# Design review of a minibinder against epoxide hydrolase EphG

The site on the bacterial epoxide hydrolase EphG is largely nonpolar, made of prolines and aliphatic and aromatic side chains spread over helices and loops. Polar side chains are scarce, so the chemical problem is to cover an uneven, greasy surface without crowding it or burying polar groups that have no partner.

Target sequence: MSADTPLAIAQSFLKAMEPLDYDTALKLVAPDCTYINPPPIGAVTGPAGIRAVLEPFFAPTLENEFRILRAAVSGDVVCLERLDRHKLADKWVELPVTGIFEIHDGLITYWRDYFDAATILNQWPRG

Starting binder, a helical design of 69 residues: MSVQDMTEEELRALADRIRGSNPTLYGMLLAVLADGDEDLERRIADADDDELAEMFEEKLAEIRAARAQ

Computed backbone of the complex, before any changes:
């Protein structure tokens, strides 16, 4: 296969996570990848660290839609403005996210998301 | 409705809903309620489920007291 661009790698990672396919998604992640979220999550390392963050968060989620609104690429750095949509049993909840990815040798080595946690909490089912 | 405007009863209902099903989101709820309290944010990052529940009760008591003013 011809070399995938940094954008294509980031898109493939998100696409794999739509059906919660951790095995496929995490093959695109470097062992030393830094994954950063706003507090209290903070920074974790590598595929195991990423899984430890995502699995609890997506535990009630049936599927995701990671809708890319805008993309900007500068060398190995990919910036994606997204609307992340998560299907819960009764409804979809939505979170605007801006993410920065950095890709080296076909693997994600840096992933940082910026978002407002109150936005998704305000939508979360209460009972 | 914004988390910041929820009653104590509404906050308990939300917390009860997510504590068992989404531990990451439970921590995030506490961080939103912490509203920039760096000491509380550090405690949240290192807390187990029981510690998070204790922090939640502490925060509700603070909110209750502040609203009584």
């Amino acid at each position: 296969m011809s070399a995938d661009t940094p954008l294509a790698i980031a898109q493939s990672f998100l696409k794999a996570m739509e059906p919660l396919d951790y095995d496929t998604a995490l093959k695109l992640v470097a062992p030393d990848c830094t994954y950063i979220n706003p507090p209290p999550i903070g920074a974790v390392t590598g595929p195991a660290g990423i899984r430890a963050v995502l699995e609890p968060f997506f535990a009630p989620t049936l599927e995701n839609e990671f809708r890319i609104l805008r993309a900007a690429v500068s060398g190995d750095v990919v910036c994606l403005e997204r609307l992340d949509r998560h299907k819960l049993a009764d409804k979809w909840v939505e979170l605007p996210v801006t993410g920065i990815f950095e890709i080296h040798d076909g693997l994600i080595t840096y992933w940082r998301d910026y978002f407002d946690a109150a936005t998704i909490l305000n939508q979360w089912p209460r009972g | 409705m914004s988390v910041q405007d929820m009653t104590e009863e509404e906050l308990r209902a939300l917390a009860d809903r997510i504590r068992g099903s989404n531990p990451t989101l439970y921590g995030m709820l506490l961080a939103v309620l912490a509203d920039g309290d760096e000491d509380l944010e550090r405690r949240i990052a290192d807390a187990d489920d029981d510690e998070l529940a204790e922090m939640f009760e502490e925060k509700l008591a603070e909110i209750r007291a502040a609203r009584a003013q």

Every structure and outcome here is a computed prediction, and no binding was measured. Each round makes substitutions in the binder, starting from the baseline, the best design up to that point.

Round 1. R17W and L29I change an arginine in helix 1 that lies against target P125 and a leucine in helix 2 that meets target L121. Following these substitutions, predicted binding is reduced. The variant has no reliable placement on the target, so its contacts cannot be read. A bulky indole or a β-branched side chain could each disturb the fit.

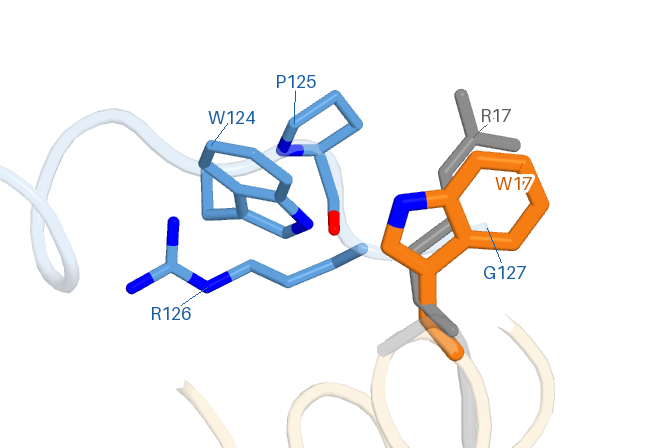
R17W near target W124, P125 and R126, with the old side chain in gray, the new one in orange and target residues in blue. These views use one predicted model apiece and draw its polar contacts as dashes; the text goes by what most predictions agree on, which may be fewer bonds.

Round 2. N22H replaces a loop asparagine that rests on target F57 and hydrogen-bonds to its backbone, while M55L alters a helix 4 residue with no lasting target contact. This variant is a stronger predicted binder and becomes the baseline. H22 keeps the hydrogen bond and also reaches target P60 and W124, whereas L55 stays off the interface. Elsewhere, binder M1 gains a backbone hydrogen bond to target N122, binder E41 meets target P39, and binder M28 trades target I41 for F57. The imidazole plausibly helps by combining hydrogen bonding with a flat face for packing, though this round does not isolate it.

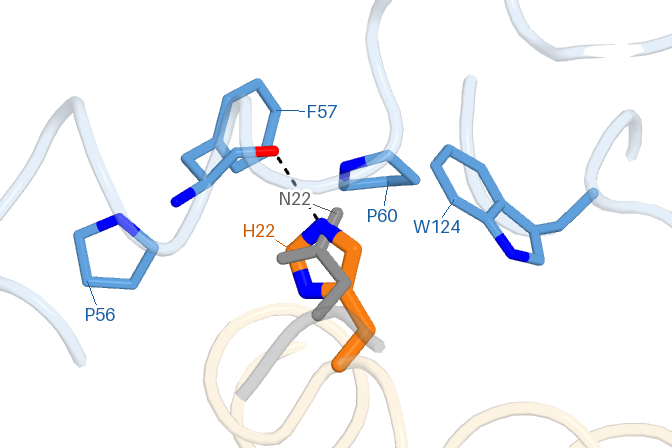
N22H with target P56, F57, P60 and W124.

Round 3. L25Y and V32I both fall in helix 2, where L25 contacts target L121 and W124, and V32 contacts target A117, A118 and L121. We would expect binding to be much weaker than the baseline's. No dependable complex emerges. Both side chains grow, which suggests that this face has little spare room at one position or both.

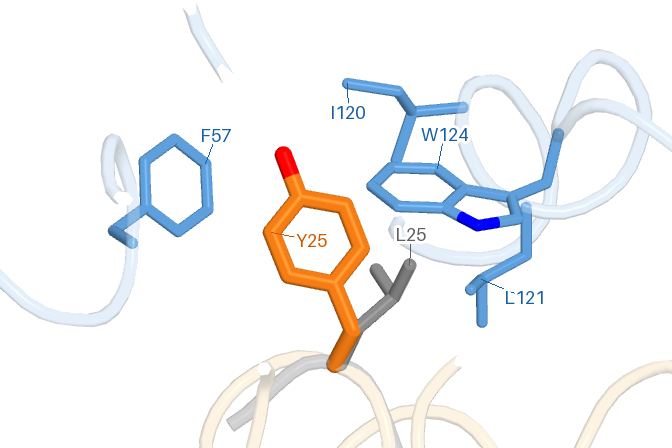
L25Y with target F57, I120, L121 and W124.

Round 4. V3I enlarges a valine in the N-terminal loop that touches target A118 and L121 and makes a backbone hydrogen bond to target N122. The predicted verdict is a roughly equivalent binder, and the baseline stands. I3 makes the same contacts, so its extra carbon appears to find nothing new.

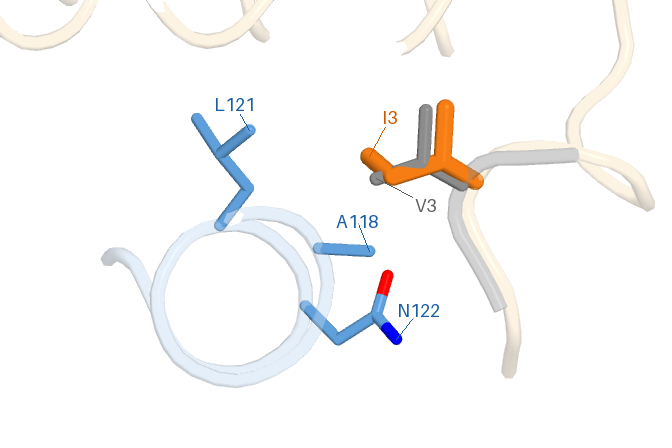
V3I with target A118, L121 and N122.

Round 5. L29E and E41W replace the leucine against target L121 and a helix 3 glutamate against target P39. Modelled binding falls sharply, and the variant cannot be placed with confidence. A carboxylate pressed against a leucine would lose its water without gaining a partner, although the tryptophan may also contribute.

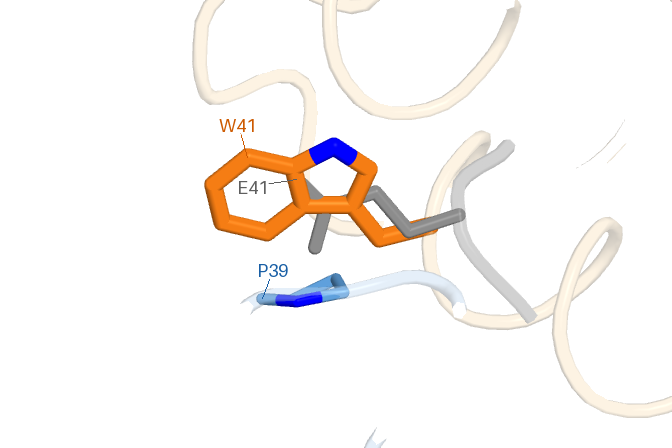
E41W beside target P39, with the variant laid onto the earlier design's pose.

Round 6. L14P acts on a helix 1 leucine that sits against target L121 and R126. The variant is predicted to be a far weaker binder than the baseline. Its position on the target is uncertain. Proline lacks the amide hydrogen that a helix needs and has less reach than leucine, so it probably harms both fold and packing.

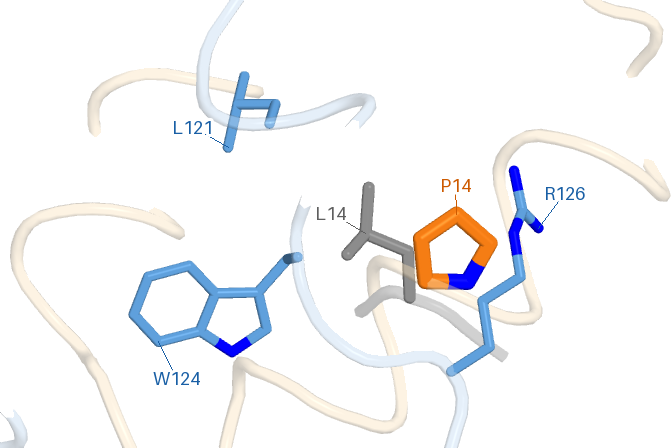
L14P with target L121, W124 and R126.

Round 7. G27E and A31P change two small helix 2 residues, with G27 grazing target P40 and A31 grazing target P39 and P40. We would expect much weaker binding. The model offers no trustworthy pose. A proline within this central helix is the likelier cause, but the new negative charge is not tested separately.

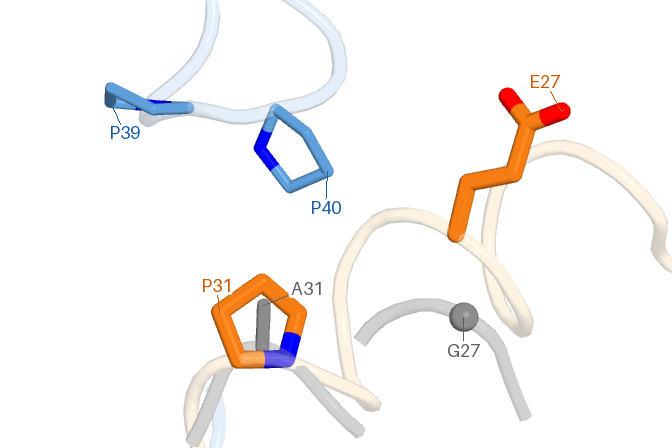
A31P and G27E with target P39 and P40.

Round 8. R17I removes an arginine that now hydrogen-bonds to the backbone of target P125 and lies along P125, R126 and G127. M28W replaces a helix 2 methionine nestled among target F57, F115 and A117. The predicted verdict is a severely impaired binder, with no well-defined pose. A rigid indole may not fit where flexible methionine does, though the change at position 17 confounds that reading.

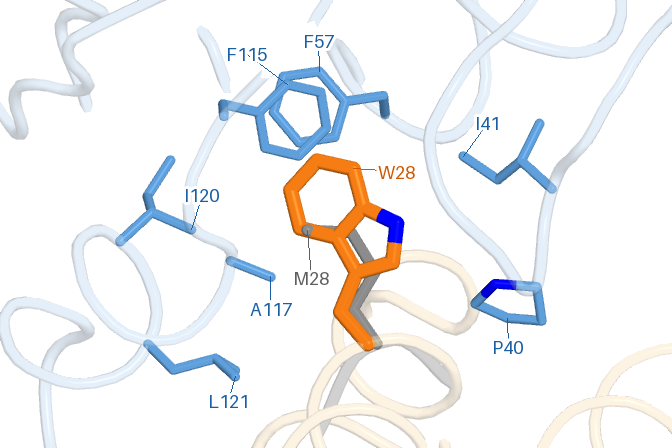
M28W among target I41, F57, F115, A117 and L121.

Round 9. R17G, H22M and L25Y remove the arginine along target P125, the histidine against target F57, P60 and W124, and the leucine against target L121 and W124. Predicted binding is reduced, and the placement is again unreliable. Glycine may loosen helix 1, methionine cannot reproduce the histidine's hydrogen bond, and tyrosine may crowd its neighbours. Their shares cannot be separated.

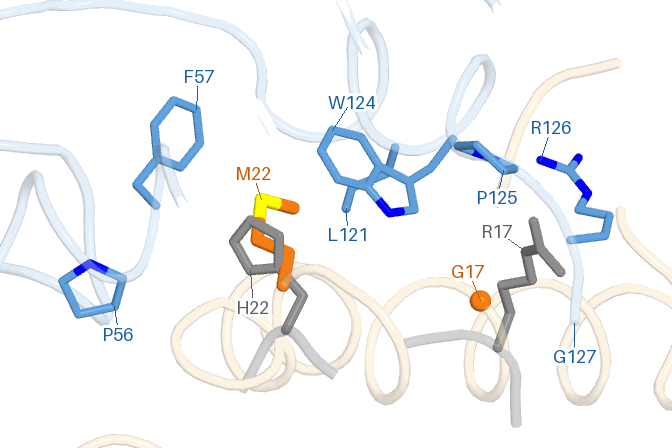
H22M and R17G with target F57, W124, P125 and R126.

Round 10. H22N reverts the histidine that contacts target F57, P60 and W124, leaving L55 in place. This variant is a weaker predicted binder than the baseline. N22 retains the hydrogen bond and packing at F57 but loses P60 and W124. Binder P23 and T24 pick up target P56 and F57, while the contacts of binder M1 and E41 gained in round 2 disappear. This single change supports crediting the histidine in that round, probably for its broader packing.

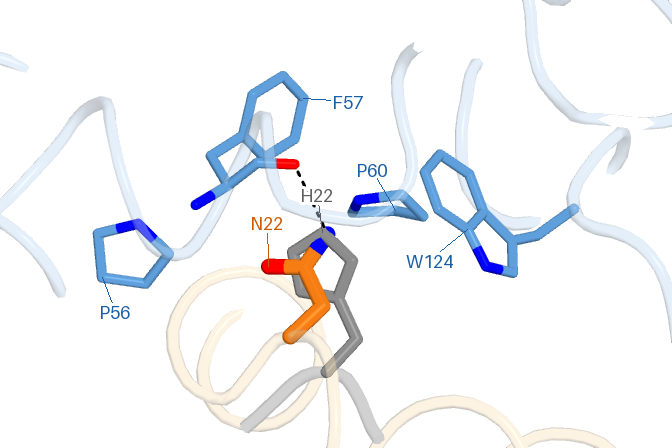
H22N with target P56, F57, P60 and W124.

Round 11. L14F puts an aromatic ring in place of the leucine against target L121 and R126. We would expect stronger binding, and the variant becomes the baseline. F14 keeps both contacts and adds target W124. The backbone hydrogen bond of binder M1 moves from target N122 to R126, and binder I18 and M28 lose their packing on target W124 and F115, respectively. The ring seems to fill the space beside the tryptophan well enough to outweigh those losses.

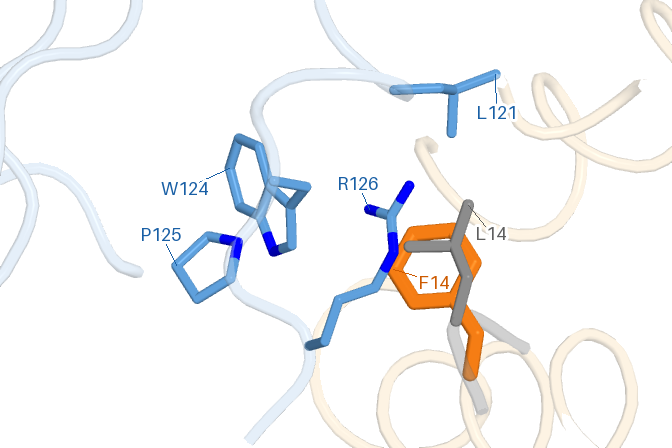
L14F with target L121, W124, P125 and R126.

Round 12. V3I is tried on the new baseline, where the valine touches target L121 and bonds through its backbone to target N122. The predicted verdict is again a roughly equivalent binder, so V3 stays. The contacts are unchanged, as one would expect of a similar side chain and a bond made by the main chain.

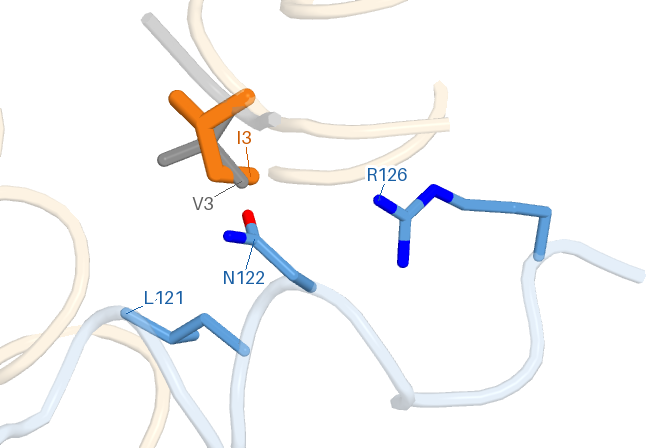
V3I with target L121, N122 and R126.

Round 13. H22N, now alongside F14, removes the histidine's ring from target F57, P60 and W124. Predicted binding is reduced. N22 bonds to the backbone of target P56 instead and loses the packing altogether. Binder P23, T24 and M28 gain contacts with target P56, the V53 backbone and I41, respectively, but these apparently do not compensate.

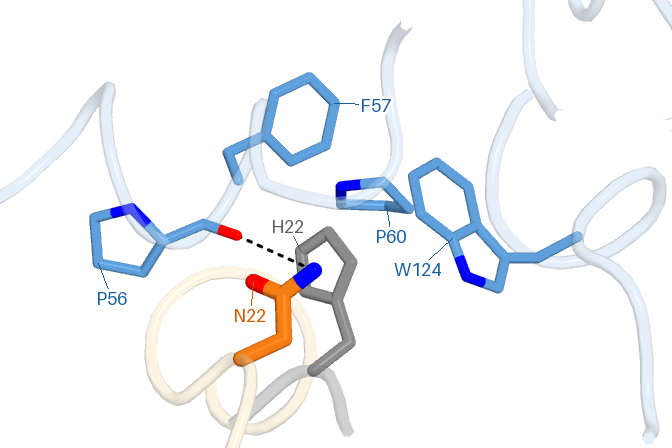
H22N near target P56, F57, P60 and W124.

Round 14. V3I, R17S and G27R change the valine at target L121 and N122, the arginine along target P125 to G127, and the glycine that brushes target P40. The variant is a stronger predicted binder, and all three substitutions enter the baseline. I3 keeps the valine's contacts, S17 makes no persistent contact, and R27 settles against P40, perhaps through its aliphatic stem. Replacing glycine may also steady helix 2. Since V3I alone makes little difference, the gain probably comes from R17S, G27R or both. The hydrogen bond from R17 is evidently dispensable here.

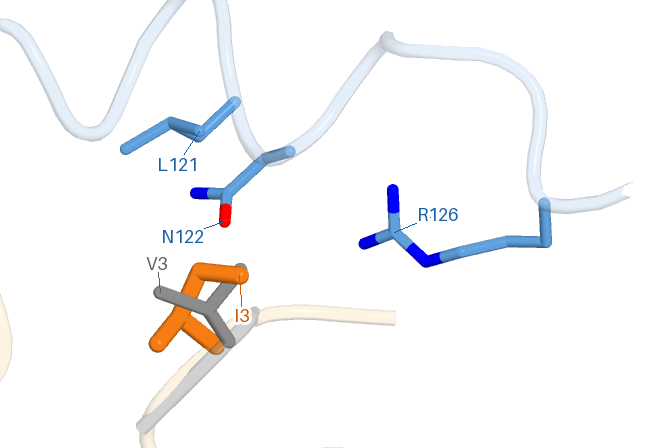
V3I beside target L121, N122 and R126.

Round 15. F14Y adds a hydroxyl to the ring against target L121, W124 and R126, and I18V shortens a helix 1 residue that only skims W124. We would expect binding to be much weaker than the baseline's. Y14 hydrogen-bonds to the L121 backbone but loses W124, which V18 still only skims. Binder L29 leaves target L121, and binder T24 gains target F57. Satisfying the hydroxyl may pull the ring out of its preferred position.

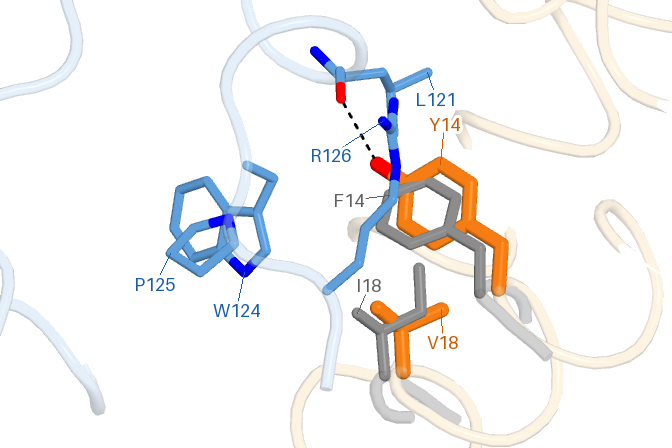
F14Y and I18V with target L121, W124, P125 and R126.

Round 16. F14Y, at the same ring, is paired with L29A, which trims the leucine against target L121. The predicted verdict is a severely impaired binder. Y14 again bonds to the L121 backbone, this time losing both W124 and R126. A29 still touches L121, but binder I3 no longer does. Two large losses sharing F14Y cast suspicion on the hydroxyl, although neither isolates it.

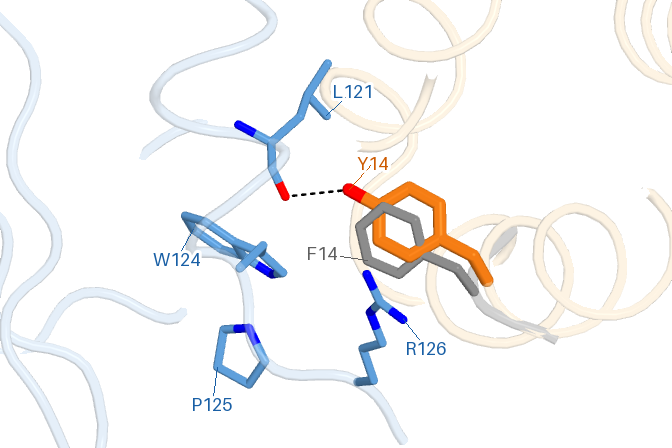
F14Y with target L121, W124, P125 and R126.

The best design comes from round 14 and carries V3I, L14F, R17S, N22H, G27R and M55L. It is predicted to bind far better than the starting design, and its interface is modelled with confidence.

Final sequence: MSIQDMTEEELRAFADSIRGSHPTLYRMLLAVLADGDEDLERRIADADDDELAELFEEKLAEIRAARAQ

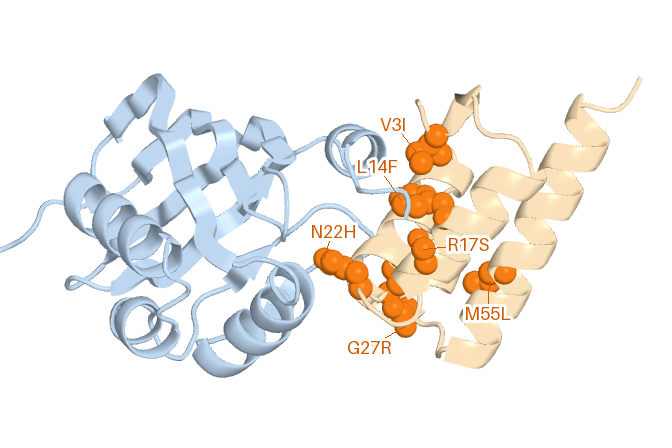
The final complex, with the target in pale blue, the binder in pale orange and side chains that differ from the start as orange spheres.

The predictions favor close nonpolar packing around target L121 and W124, extending to F57 and P60. The clearest preferences on the binder are phenylalanine at 14, spanning L121, W124 and R126, and histidine at 22, which packs against these neighbouring rings while bonding to the F57 backbone. Helix 2 is best left with L25, M28, L29 and V32 facing the target's hydrophobic surface, although substitutions there are tested only in combination. Position 3 accepts valine or isoleucine, and serine at 17 with arginine at 27 is favored as a pair.

The predictions argue against proline in the contacting helices and, less directly, against extra bulk at 25, 28 or 32, negative charge at 29 and tyrosine at 14. On this surface, a hydrogen bond gained at the expense of ring packing appears to be a poor trade.